Tuning a helical minibinder against a Mu transposase-like domain

This site posed a mixed chemical problem: nonpolar side chains on a sheet and neighbouring helices lay among charged residues and backbone groups, so a binder had to cover greasy surface without stranding polar atoms. The target was a transposase-like Mu C-terminal domain-containing protein from Methanomicrobia. All structures and outcomes here were computed, and no binding was measured.

Target sequence: MLPSILKHRKFIKNYEVKRFRVAGDSSEIVIAVEFVDGSMLYARDYTFGKERKYSYHWQKGDELLIRWDNAPHWKQLQTYPHHKHISSEKNIQESKEHNLDAIMNFIVKKLGKRTH

The starting 70-residue binder, the initial lead: SYMLELYRMFLSYLKNDPEVSPEEYEKFKRFVEAAEAGDPGEDFSSLSPEMQKKFREFVAVVRRMFRLSQ

Edited residues always belong to the binder, which faced the target with its first and third helices.

The first variant, Ser1Arg, changed a loop residue that only grazed target Leu6. Predicted affinity went down, and the starting design remained the lead. Arginine made no better contact, while binder Phe66 lost target Met1 and binder Leu68 lost its packing on target Arg52. The local contacts did not explain those distant losses.

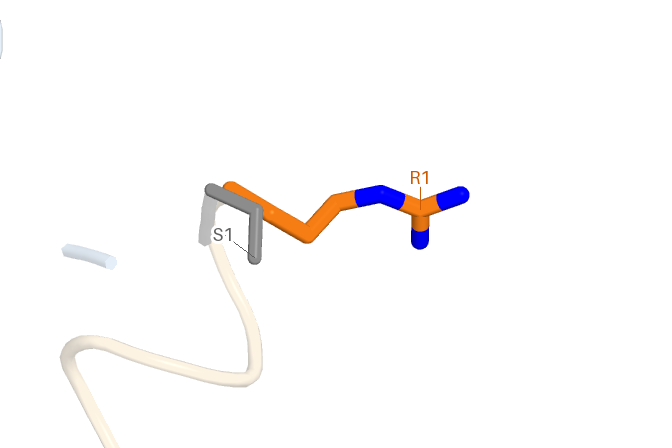
Ser1Arg, with no target residue near enough to draw; close-ups show the old side chain in gray, the new in orange and target residues in blue. In every panel, a dashed line is a polar contact in that particular model; the description keeps to bonds found in a majority of the models.

Glu5Phe and Tyr13Ala came together in helix 1. Glu5 had touched target Leu2, Ile5, Leu6 and Tyr15, hydrogen-bonding to Tyr15 and salt-bridging to Arg9; Tyr13 had covered target Val17 and Phe20. The pair was expected to strengthen the complex and became the current lead. Phe5 lay against target Pro3, Ile5, Leu6 and Tyr15, while Ala13 kept only Val17. Added nonpolar contact or reduced crowding could have helped, but this variant could not separate them.

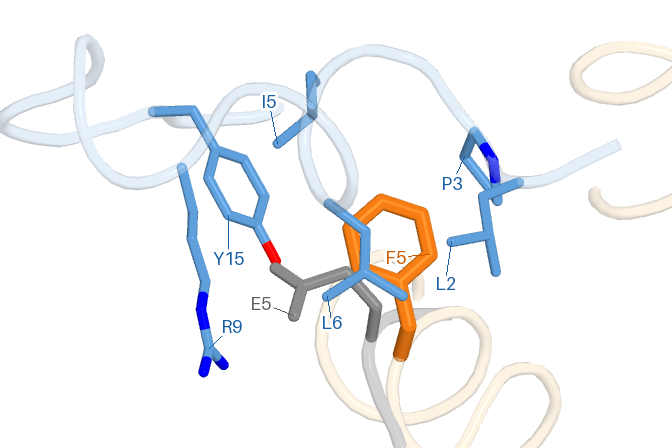
Glu5Phe with target Leu2, Pro3, Ile5, Leu6, Arg9 and Tyr15.

In helix 3, Glu57Trp and Phe66Met replaced residues resting on target Val22 and on target Pro3, Ser4 and Leu100, respectively. The upshot was no predicted change in binding, and neither was kept. Trp57 added target Gly24, and Met66 traded Ser4 for Ile5, apparently exchanging one adequate fit for another.

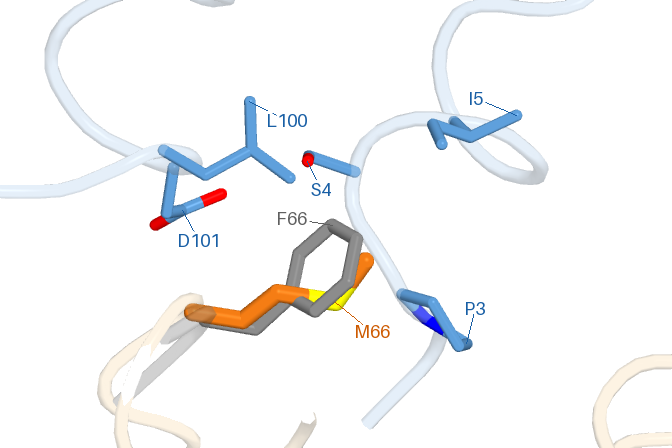
Phe66Met with target Pro3, Ser4, Ile5, Leu100 and Asp101.

Phe5Glu restored the original residue where the ring had met target Pro3, Ile5, Leu6 and Tyr15. This variant was modelled as equivalent to the current lead, which kept Phe5. Glutamate touched Leu6 and regained its hydrogen bond to Tyr15. Since only Tyr13Ala now distinguished it from the start, the alanine probably accounted for the earlier gain.

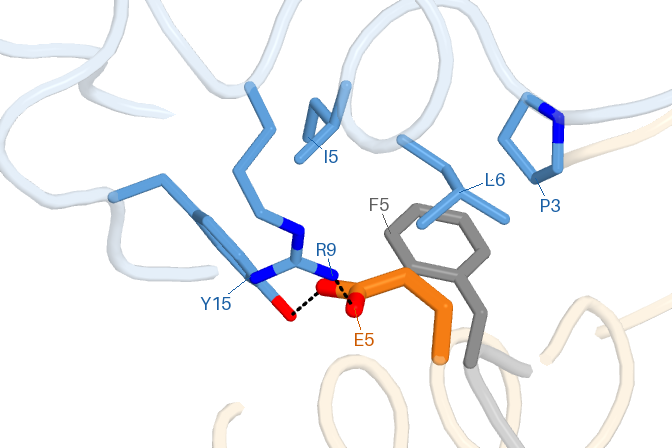
Phe5Glu with target Pro3, Ile5, Leu6, Arg9 and Tyr15.

Phe5Val shrank that same ring, alongside Val62Leu at a helix 3 residue that barely reached target Ile29. The binder was predicted to hold just as tightly, and the lead stood. Val5 retained target Ile5 and Leu6, and Leu62 settled against Ile29. Either the changes offset each other or neither mattered much.

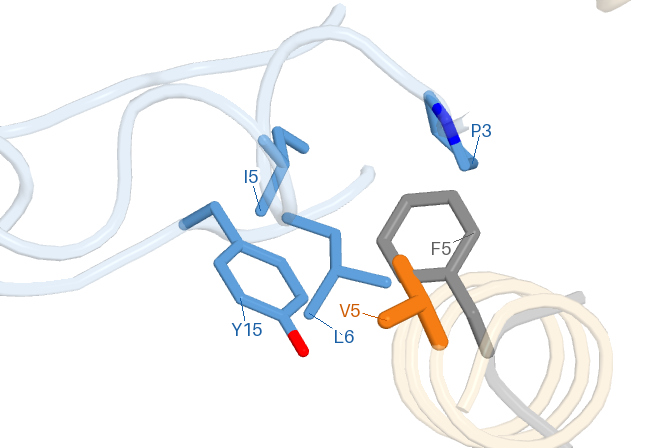
Phe5Val with target Pro3, Ile5, Leu6 and Tyr15.

Met9Asp was paired with Asp17Asn. Met9, in helix 1, had nestled against target Tyr15, Val17 and Ile31, whereas loop residue Asp17 only brushed target Phe20. Predicted binding was far worse than the current lead's, and both were dropped. No reliable bound arrangement emerged. Putting a short carboxylate into a nonpolar patch was the likelier cause, although it was not tested alone.

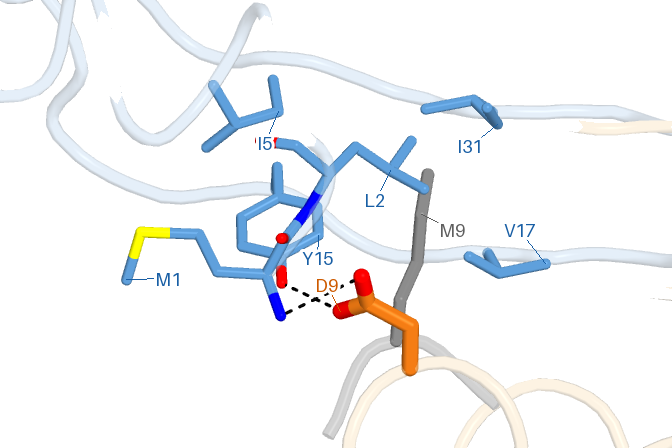
Met9Asp with target Met1, Leu2, Ile5, Tyr15, Val17 and Ile31.

Lys54Phe altered a helix 3 residue that skimmed target Phe20. Computed affinity stayed flat, so lysine remained. The new ring did pack against Phe20, but this contact, perhaps too peripheral, brought no evident benefit.

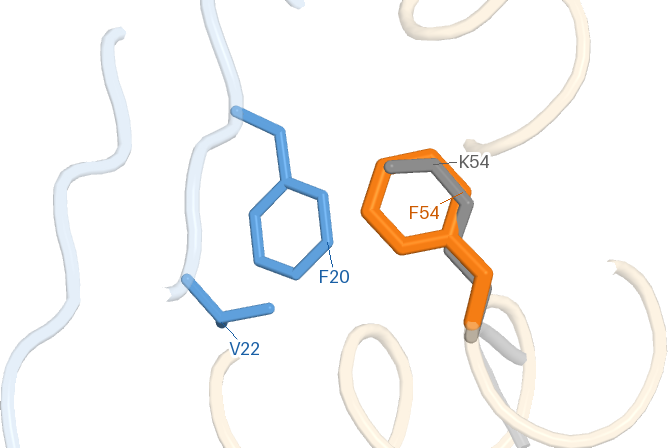
Lys54Phe with target Phe20 and Val22.

Asn16Glu changed a helix 1 amide that hydrogen-bonded to target Glu16 and the backbone of target Val17. It was expected to weaken the complex and was discarded. Glutamate instead touched target Lys18 and Arg19, hydrogen-bonded to the Phe20 backbone and salt-bridged to Arg21. These apparently could not replace the original bonds: glutamate lacks the amide's donor group and would repel target Glu16.

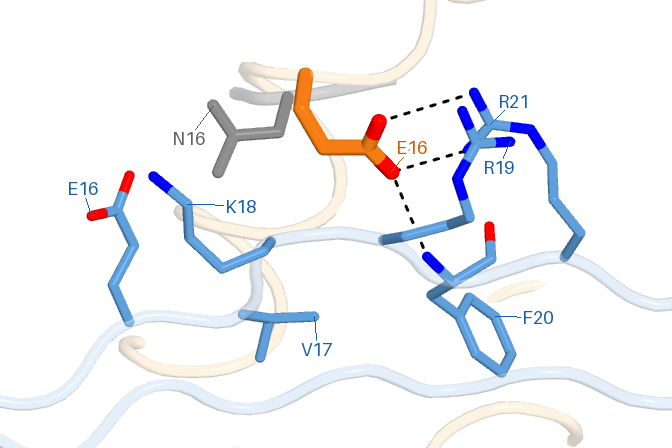
Asn16Glu with target Glu16, Val17, Lys18, Arg19, Phe20 and Arg21.

Ser12Tyr and Met65Val followed. Ser12, in helix 1, had hydrogen-bonded to the target Val17 backbone; Met65, in helix 3, had reached target Ile29, Ile31, Ala43, Asp45, Tyr56 and Leu100. The prediction was much poorer binding, and neither was retained. The model found no convincing placement. Tyrosine may have crowded the strand, valine may have left the pocket unfilled, or both.

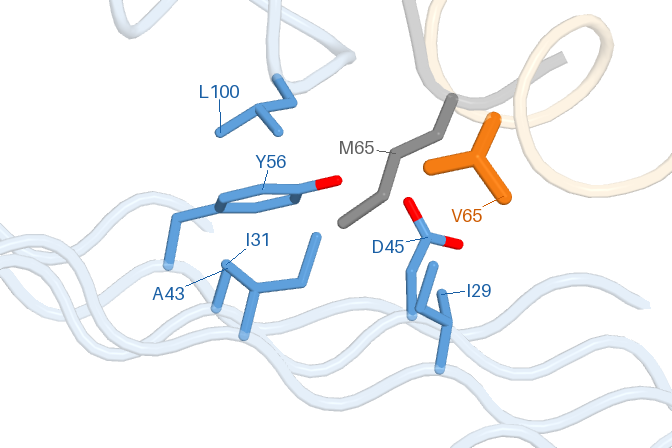
Met65Val with target Ile29, Ile31, Ala43, Asp45, Tyr56 and Leu100.

Ser45Glu changed a loop residue with no consistent target contact, while Glu57Ala shortened the side chain on target Val22. The variant was modelled as matching the current lead and was set aside. Glu45 remained disengaged, and Ala57 only grazed target Phe20 and Val22, suggesting that position 57 contributed little.

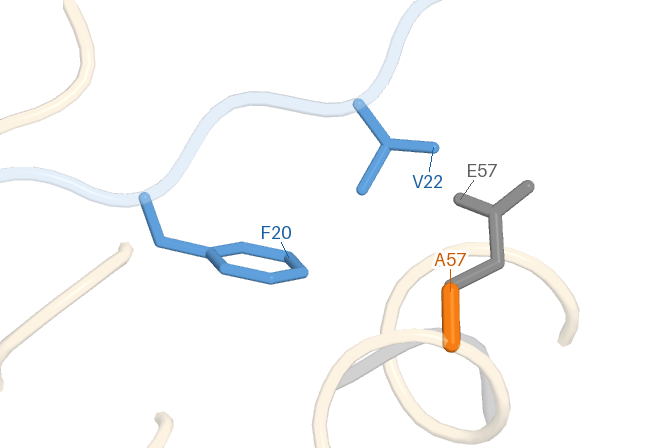
Glu57Ala with target Phe20 and Val22.

Ser12Val replaced the serine bonded to the target Val17 backbone, and Arg64Lys replaced a helix 3 arginine that hydrogen-bonded to target Ser27 and leaned on Thr47. The binder was predicted to hold far less tightly, so the lead stayed. Val12 touched target Glu16 and Val17 without the hydrogen bond, and Lys64 hardly reached Thr47. Both variants lacking Ser12 had fared very poorly, which implicated the serine, though each carried another edit.

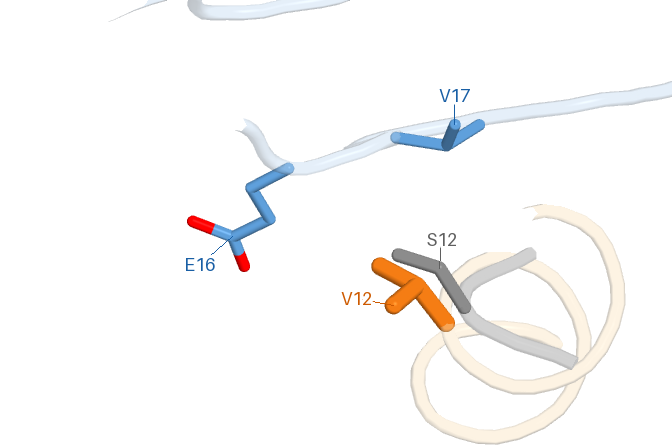
Ser12Val with target Glu16 and Val17.

Phe5Leu and Glu57Met revisited the residues on the target's Pro3, Ile5, Leu6 and Tyr15 patch and on its Val22. Predicted binding was on par with the current lead's, and neither was adopted. Both new side chains kept those partners, again suggesting tolerant positions.

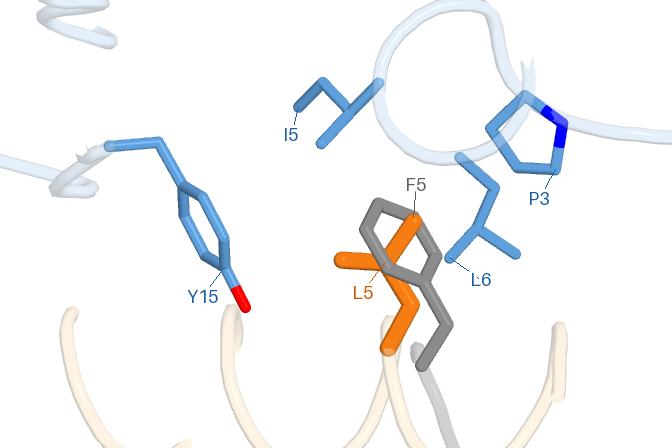
Phe5Leu with target Pro3, Ile5, Leu6 and Tyr15.

Leu68Ala trimmed a residue in the binder's tail that had no steady target contact in the current lead. Predicted affinity went up, making this the new lead. Ala68 packed on target Arg52, and its backbone hydrogen-bonded to target Asn99. The backbones of binder Phe66 and Gln70 also gained bonds to target Asp101 and Arg52, respectively. Removing bulk probably let the tail lie closer.

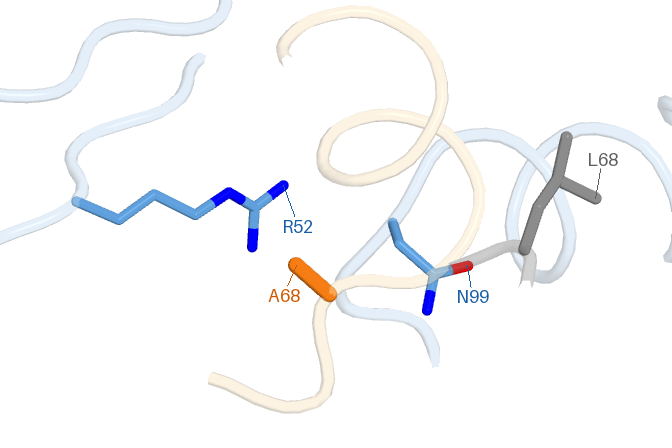
Leu68Ala with target Arg52 and Asn99, the old binder overlaid on the new pose.

Arg64Trp and Phe66His changed the end of helix 3. Arg64 had contacted target Ser27 and Thr47; Phe66 had touched target Pro3, Ser4, Ile5, Leu100 and Asp101. Together they were expected to strengthen the complex, and both entered the current lead. Trp64 gave up the Ser27 hydrogen bond and lay against target Thr47 and Arg52. His66 kept most of the old packing, added target Met1, and hydrogen-bonded to the Ser4 backbone and, through its own backbone, to Asn99. Rings with polar atoms plausibly suited this partly polar surface, but neither edit could be credited alone.

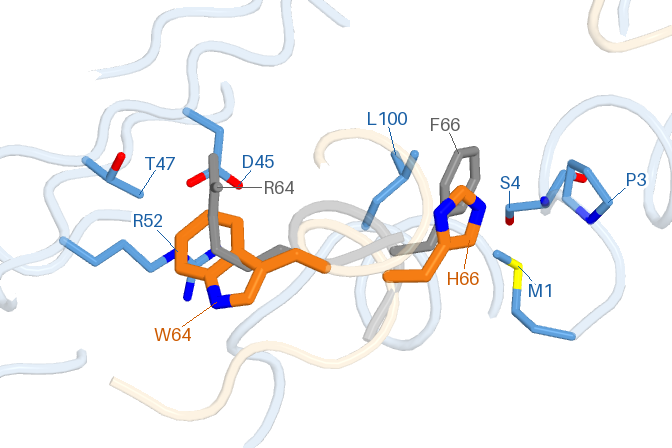
Phe66His and Arg64Trp with target Met1, Pro3, Ser4, Asp45, Thr47, Arg52 and Leu100.

Lys54Tyr and Val61Thr changed a residue skimming target Phe20 and another seated on target Phe20 and Ile29. Predicted binding came out unaffected, and the lead was unchanged. Tyr54 packed on Phe20 and hydrogen-bonded to its backbone, while Thr61 kept valine's partners, probably because their shapes are similar.

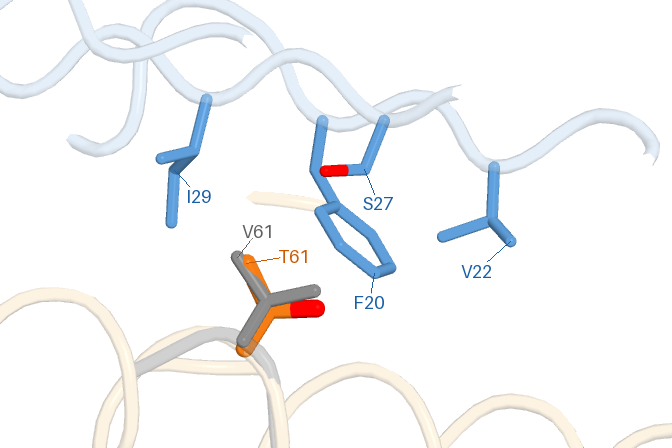
Val61Thr with target Phe20, Val22, Ser27 and Ile29.

Gln70Ile replaced the terminal residue, which hydrogen-bonded to the target Lys50 backbone and engaged target Arg52. The variant was modelled as equivalent to the current lead and was not kept. Isoleucine lost the Lys50 bond, touched target Glu51 and preserved both packing and a backbone bond with Arg52, apparently an even trade.

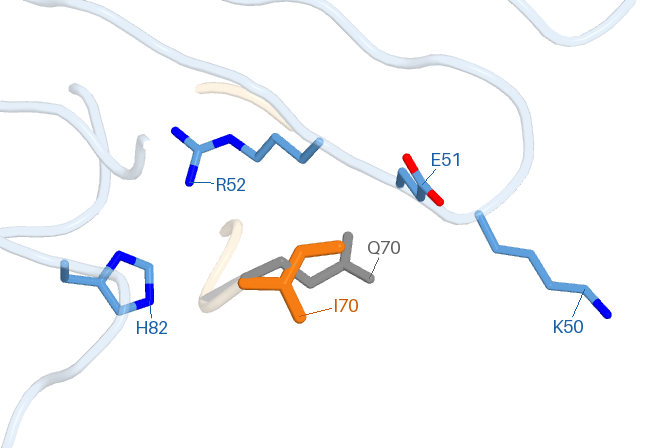
Gln70Ile with target Lys50, Glu51, Arg52 and His82.

The best design overall carried Glu5Phe, Tyr13Ala, Arg64Trp, Phe66His and Leu68Ala. It was predicted to bind far better than the start, with a confidently modelled interface.

Final sequence: SYMLFLYRMFLSALKNDPEVSPEEYEKFKRFVEAAEAGDPGEDFSSLSPEMQKKFREFVAVVRWMHRASQ

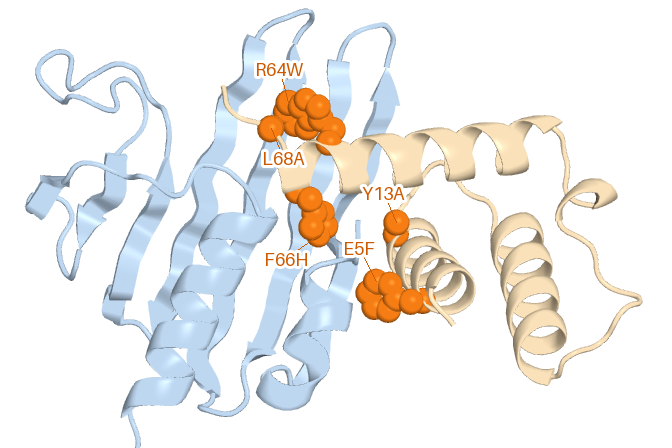
The final complex, with the target pale blue, the binder pale orange and side chains differing from the start as orange spheres.

The predictions favored a binder with long nonpolar side chains at Met9 and Met65, filling the patches around target Val17 and Ile31 and around target Ile29 and Leu100, with binder Phe58 and Val61 covering target Phe20. Along the target's Glu16 and Val17, they favored compact hydrogen-bonding residues, binder Ser12 and Asn16. The support for Met9, Ser12 and Met65 came from paired edits, and Phe58 was never varied. Alanine was preferred at binder positions 13 and 68, and Trp64 with His66 as a pair, while positions 5, 54, 57 and 70 were tolerant. The changes to avoid were arginine at position 1, glutamate at 16 and, less certainly, charge at 9, a larger residue at 12 or a shorter one at 65.